Researcher: The target is an MPN domain-containing protein from unclassified Betaproteobacteria.

Target sequence: MTVRLPRNLRHALEAWAREDYPQEACGVLIGRQTGTEVAISDVVRGRNLNTERAPDRFELDPQDLLRAEERALSLGLDVVGIWHTHPDHPARPSETDRAHAWEAWIYLIVPVRKDEVGEPRAWRLNRNGFAEKELKS

Starting minibinder: MRRRRRRIYLSEDAFELIMELIELKRQLRELRENGDYSEEEVEELRRRADEARRIVKRYLEEMR

The two are predicted to dock like this:
């Protein structure tokens, strides 16, 4: 399975990651799966409702998820997953991510540090945990 | 019948309802595009999706 993330959308995620650092940013991925490819066509910036001191998790505002679903519907597309940033941590799913993941979705993780946004990585949950997926432009 | 495996740990009711809506809409779109469906299947999925959307919107308005 391959995930396609257009450069302009990647640049948007990078900008949001920088803006919110050191806080976790999160949002929704809109696109479509065709065969073994998931093509991301839009990214929606959400609000992270987690105001606690536990930066290893995020809490996407349900209104932003619904807004993204409505946008996907208007475009003839689907919600295909969620993105979030990892301030000062690798782009690998945490234990918290695993506990709350949806098996059908792509999880796009953007690592970010004070001076640098790293390479995003895409993951999908299966019965044995998260499996990394090839990410292409 | 096997249910969805995971939900984001948020307002569990709101998130779970929206996830159901998202999955129903995806299934409906796939059925229509693949052409391998009955009218009854489409109608049932549409009804379920419409109901889910009403419930979600009501719930979220109450949270405001």
């Amino acid at each position: 399975m391959t995930v396609r993330l257009p450069r302009n959308l990647r640049h948007a995620l990078e900008a949001w990651a920088r803006e919110d650092y050191p806080q976790e940013a999160c949002g929704v991925l809109i696109g479509r799966q065709t065969g073994t490819e998931v093509a991301i066509s839009d990214v929606v910036r959400g609000r992270n409702l987690n105001t606690e001191r536990a930066p290893d998790r995020f809490e996407l505002d349900p209104q932003d998820l619904l807004r993204a679903e409505e946008r996907a519907l208007s475009l003839g597309l689907d919600v295909v997953g969620i993105w979030h940033t990892h301030p000062d941590h690798p782009a690998r799913p945490s234990e918290t991510d695993r506990a709350h993941a949806w098996e059908a979705w792509i999880y796009l993780i953007v690592p970010v540090r004070k001076d640098e946004v790293g390479e995003p990585r895409a993951w999908r949950l299966n019965r044995n945990g998260f499996a990394e997926k090839e990410l292409k432009s | 019948m096997r249910r969805r495996r995971r939900r984001i740990y948020l307002s569990e009711d709101a998130f779970e309802l929206i996830m159901e809506l998202i999955e129903l809409k995806r299934q409906l779109r796939e059925l229509r595009e693949n052409g391998d469906y009955s009218e009854e299947e489409v109608e049932e999925l549409r009804r379920r999706a419409d109901e889910a959307r009403r419930i979600v919107k009501r719930y979220l308005e109450e949270m405001r």

Modeller: All the structures and binding effects here are computed predictions, and none is measured.

Researcher: What does M19V, in the binder's first helix, do to its affinity for the target?

Modeller: It raises the predicted affinity, so this mutant becomes the incumbent, the design that further replacements build on. Methionine and valine both rest against target W102 and W105, so the contacts alone don't explain the gain. A shorter, less flexible side chain may settle against those rings more easily.

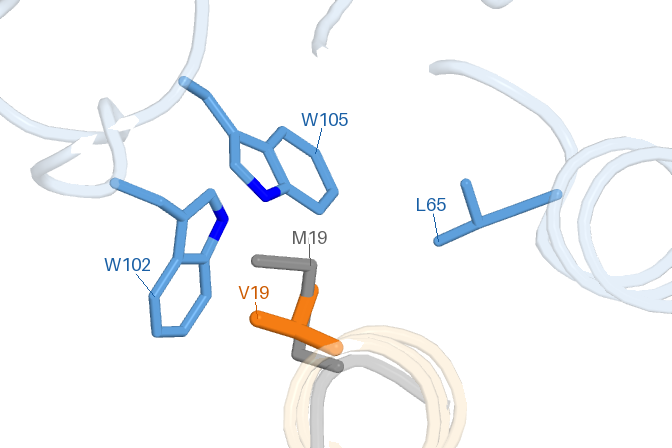
M19V beside target L65, W102 and W105, with the old side chain gray, the new one orange and target residues blue. Only one of the repeated predictions is pictured each time, with dashes for its possible hydrogen bonds; the text counts only contacts that most of the models share.

Researcher: Does R29E, further along that helix, hurt binding?

Modeller: Yes, predicted binding falls sharply, and the incumbent stays. The arginine forms a salt bridge with target D78 and lies against target R32 despite their shared charge. Glutamate holds neither, and a new bridge from binder K25 to target E69 doesn't compensate. Losing the pairing with D78 is a likely cost.

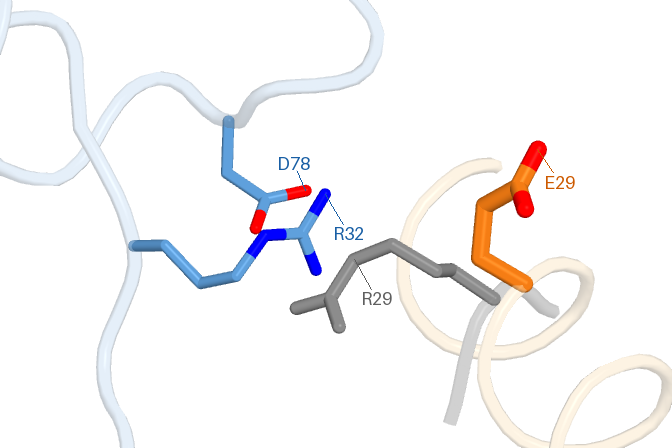
R29E with target R32 and D78.

Researcher: Does I18R, in the first helix, leave binding unchanged?

Modeller: No, predicted binding drops a long way, so isoleucine stays. It nestles among target P62, L65 and L66, whereas the arginine mutant can't be placed reliably. That hydrophobic patch probably has no good way to accommodate a long, charged side chain.

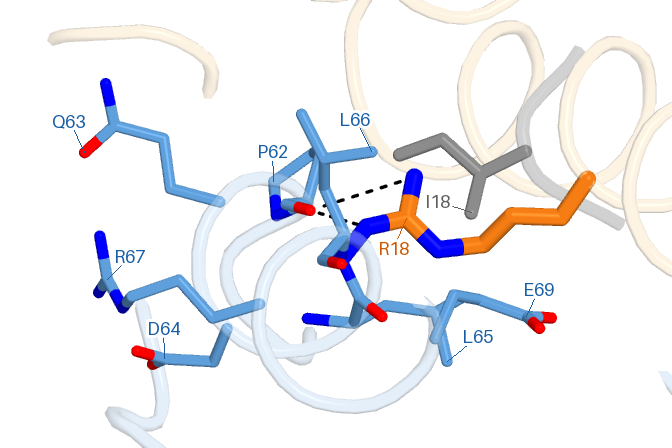
I18R with target P62, L65, L66 and their neighbours.

Researcher: What does R26K, also in the first helix, do to affinity?

Modeller: Nothing meaningful in the prediction, and it isn't kept. Arginine leans on target D78, while lysine only grazes it. The positive charge survives, which may be enough near that acidic residue.

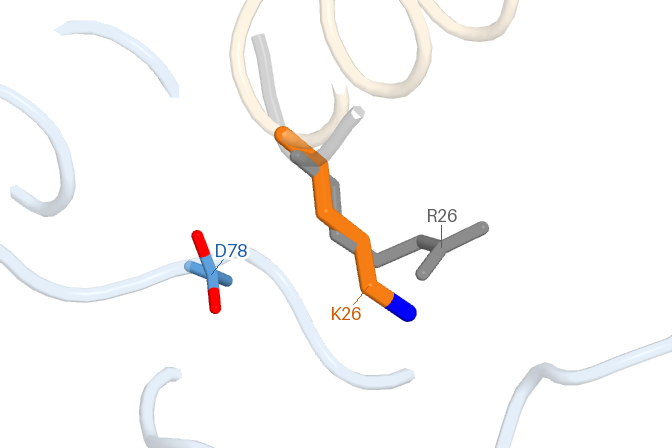
R26K with target D78.

Researcher: Does R53Y, in the second helix, hurt binding?

Modeller: No, modelled binding is essentially unchanged, and the incumbent stands. Arginine makes salt bridges with target E69 and E70. Tyrosine instead lies against target L66 and E70 and hydrogen-bonds to the latter. Binder L21 also loses target E69, and binder K57 its bridge to E70. The new contacts seem roughly to offset the losses.

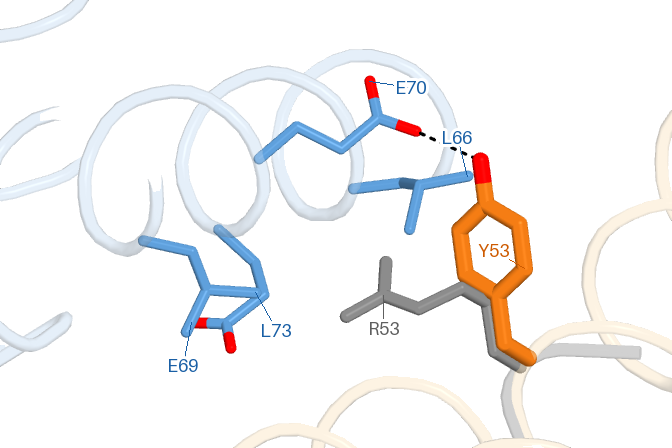
R53Y with target L66, E69, E70 and L73.

Researcher: Do F15L and L21E together, both in the first helix, leave binding unchanged?

Modeller: No, predicted binding goes down, and neither is kept. Binder F15 touches target L60 and L65, while leucine touches target P62, L65 and W102. At binder position 21, a leucine resting against target E69 becomes a like charge beside it. Binder K25 trades target L73 for a bridge to E69, and binder K57 loses its bridge to target E70. Repulsion is a plausible cause, but the two replacements can't be separated.

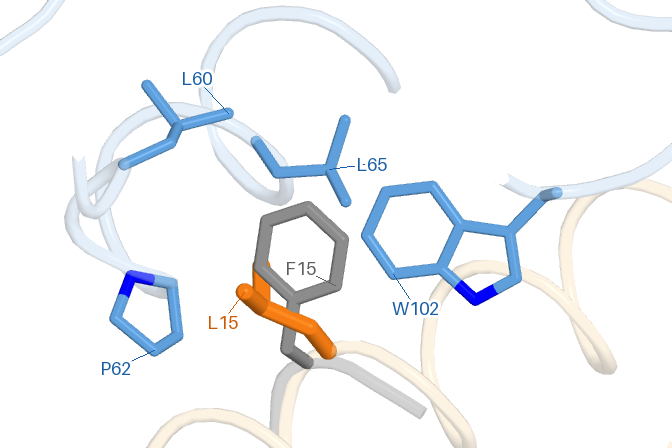
F15L with target L60, P62, L65 and W102.

Researcher: What does L60F, in the binder's second helix, do to affinity?

Modeller: It lowers the predicted affinity, so leucine remains. Both side chains meet target P62, Q63 and L66, but P62 loses binder A14 and gains binder F15. The bulkier ring may shift how the helices sit around that proline.

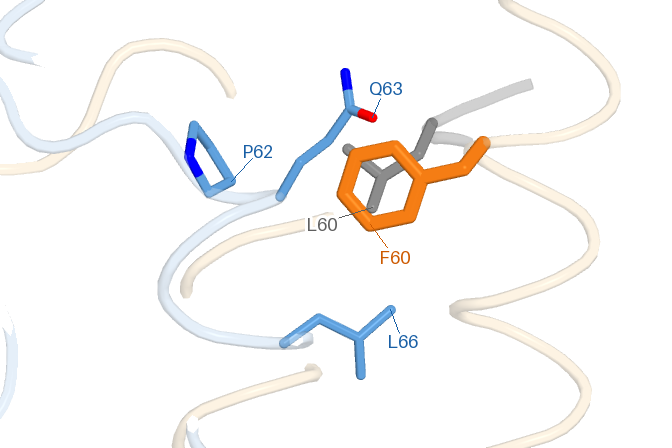
Binder L60F with target P62, Q63 and L66.

Researcher: Does the first-helix pair E16A and R29T hurt binding?

Modeller: Yes, it hurts predicted binding, and the incumbent stays. Alanine still touches target W102, as glutamate does. Threonine, though, has no lasting contact with the target, giving up both R32 and the bridge to D78. That makes binder position 29 the likelier cause, although this mutant doesn't isolate it.

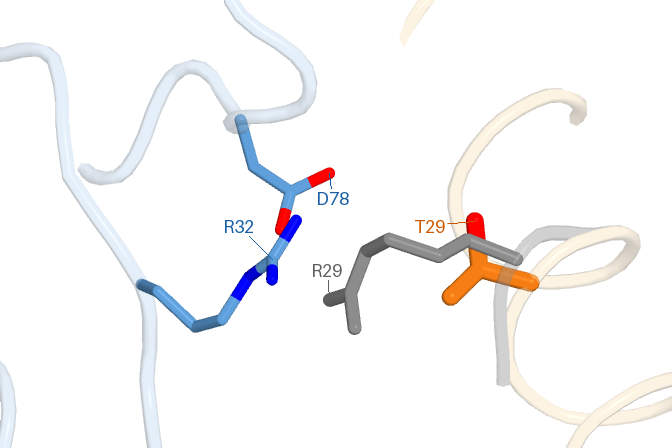
R29T with target R32 and D78.

Researcher: Do E16M and R29Y, at the same positions, leave binding unchanged?

Modeller: No, computed binding goes down steeply, and both are dropped. Methionine keeps the contact with target W102. Tyrosine lies against target R32 but can't form a salt bridge with target D78, and binder E33 loses its bridge to R32. Binder K25 gains a bridge to target E69, apparently too little to make up for those two pairings.

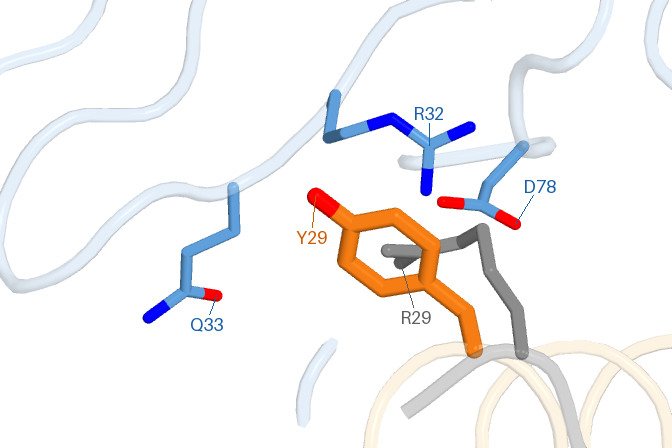
R29Y with target R32, Q33 and D78.

Researcher: What do I18V and L21K, a helical turn apart, do to affinity?

Modeller: They lower it greatly in the prediction, so the incumbent stands. Valine keeps target L65 but loses P62 and L66. Lysine turns leucine's contact with target E69 into a salt bridge, and binder K25 bridges there too. Binder E23 gains target W102, while binder I22 loses target W105 and the bridges from binder E33 and K57 break. Thinner hydrophobic packing may outweigh the new charge pairs, though either replacement could contribute.

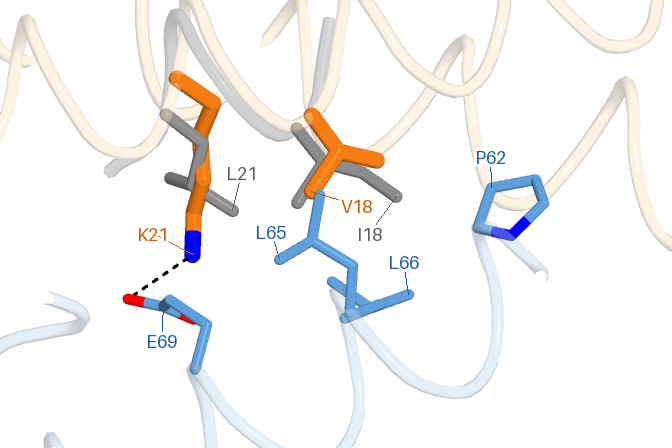
I18V and L21K with target P62, L65, L66 and E69.

Researcher: Does D13L, in the first helix, hurt binding?

Modeller: No, it helps predicted binding, and joins M19V in the incumbent. Neither aspartate nor leucine holds a stable contact with the target, so there is no direct explanation. Binder F15 does gain target P62. Leucine favors helices more than aspartate does and may steady this stretch.

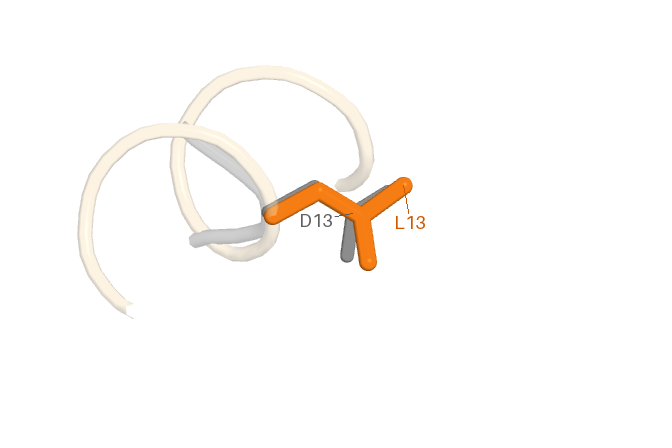
D13L, with no target residue close enough to be drawn.

Researcher: Do R26I and R29F together leave binding unchanged?

Modeller: No, predicted binding falls heavily, and both arginines stay. In the incumbent they both contact target D78, and binder R29 also meets target R32. The mutant's placement is too uncertain to read contacts from. Removing both positive charges near that aspartate is a plausible reason.

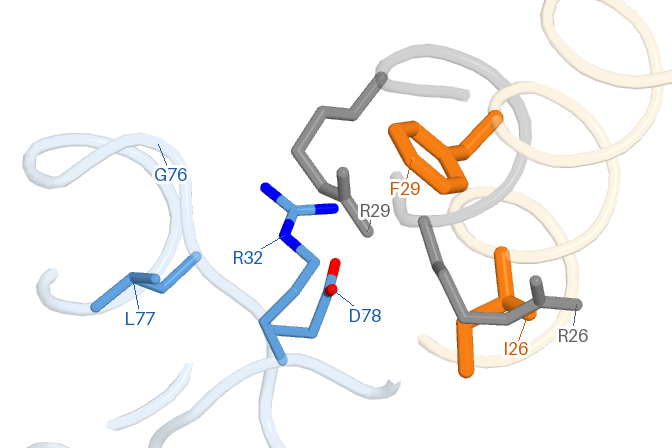
R26I and R29F with target R32, G76, L77 and D78.

Researcher: What does R26N alone do to affinity?

Modeller: It lowers the modelled affinity and isn't kept. Arginine's contact with target D78 dwindles to a faint touch. Lysine makes equally little contact without that penalty, which suggests that positive charge matters more here than close packing.

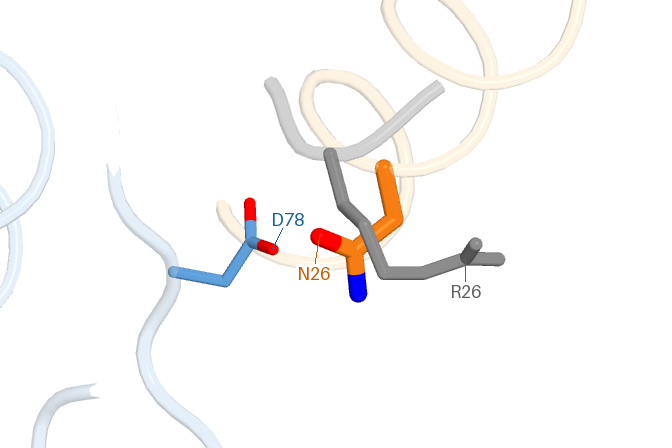
R26N with target D78.

Researcher: Do L21V and E33K, both in the first helix, hurt binding?

Modeller: Yes, predicted binding suffers badly, and the incumbent stays. Valine touches target E69 just as leucine does, but lysine loses glutamate's salt bridge with target R32 and finds no steady partner. Binder R53 loses its bridge to target E70, while binder K25 gains one to E69. The charge reversal near R32 is the more obvious suspect, though it isn't isolated.

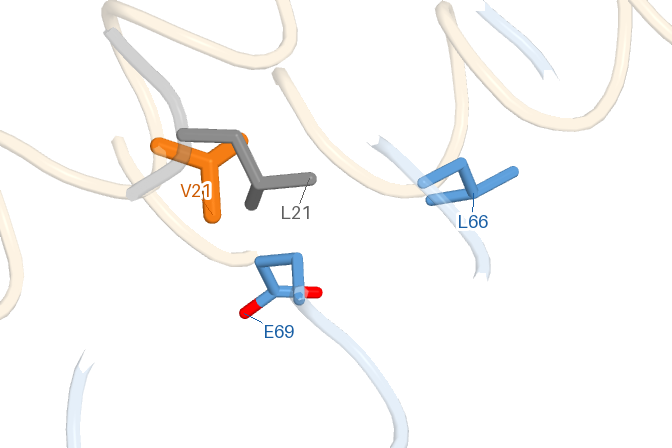
L21V with target L66 and E69.

Researcher: Does I22K, in the middle of that helix, leave binding unchanged?

Modeller: No, binding is predicted to be far weaker, so isoleucine remains. It sits among target L65, E69, V79 and W105, and the lysine mutant has no dependable bound arrangement. Burying a charge in this mostly hydrophobic pocket is probably costly, even with E69 nearby.

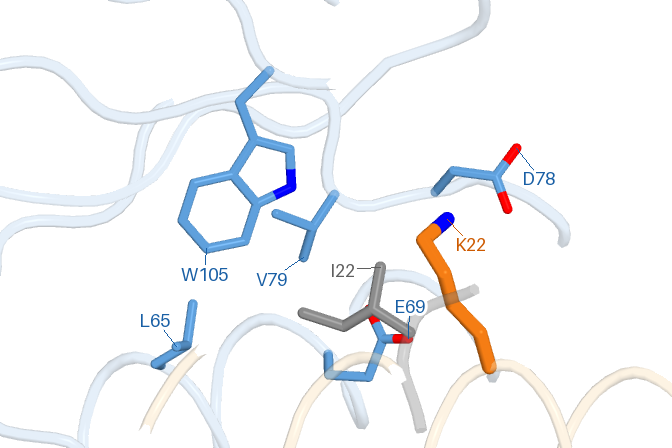
I22K with target L65, E69, D78, V79 and W105.

Researcher: What do I8K and K25H, both in the first helix, do to affinity?

Modeller: They raise the predicted affinity, and both enter the incumbent. Binder K25 touches target L73; histidine keeps that contact and also rests against target E69, hydrogen-bonding to it, while binder R53 loses its bridge to E69. Binder I8 has no stable target contact, and lysine there brings a like charge near target R57. The histidine looks the more helpful change, but only the pair can be credited.

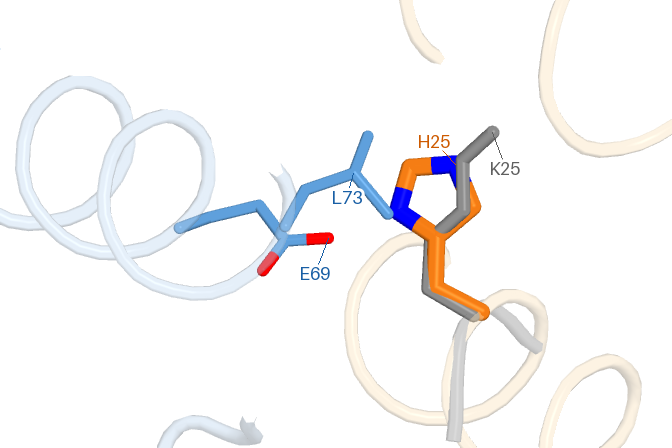
K25H with target E69 and L73.

Researcher: Which design is best overall?

Modeller: The one carrying I8K, D13L, M19V and K25H. It is predicted to bind far better than the start, and its interface is modelled with confidence.

Final sequence: MRRRRRRKYLSELAFELIVELIELHRQLRELRENGDYSEEEVEELRRRADEARRIVKRYLEEMR

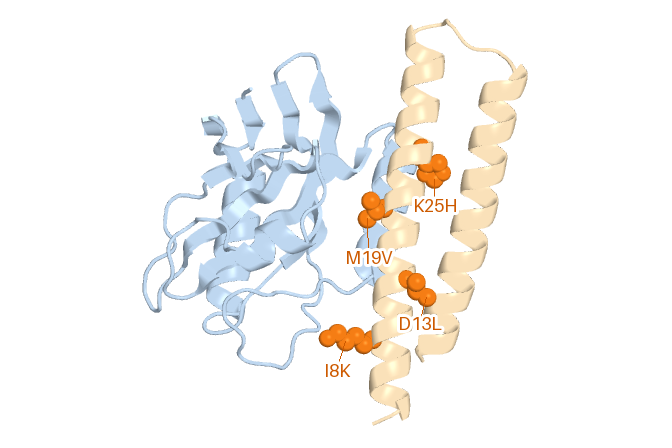
The final complex, with the target pale blue, the binder pale orange and the side chains of I8K, D13L, M19V and K25H as orange spheres.

Researcher: What does this target want from a binder?

Modeller: The predictions favor a hydrophobic face on the first helix. Binder F15 and I18 cover the patch around target P62 and L65, a compact V19 meets target W102 and W105, and binder I22 fills the pocket by target V79. From the second helix, V56 meets target L66, and leucine suits position 60 better than phenylalanine.

Around that core, they favor complementary polar groups: arginine at binder 29 and a positive charge at 26 for target D78, and probably glutamate at 33 for target R32. Histidine at binder 25, beside target E69 and L73, is favored in company with binder K8. Leucine at 13 appears to help indirectly, and position 53 accepts arginine or tyrosine.

They disfavor positive charges at binder 18 or 22 and every mutant here that replaces R29. With less certainty, because the evidence comes from paired replacements, they also argue against shrinking binder I18, placing an acid at 21 or reversing the charge at 33.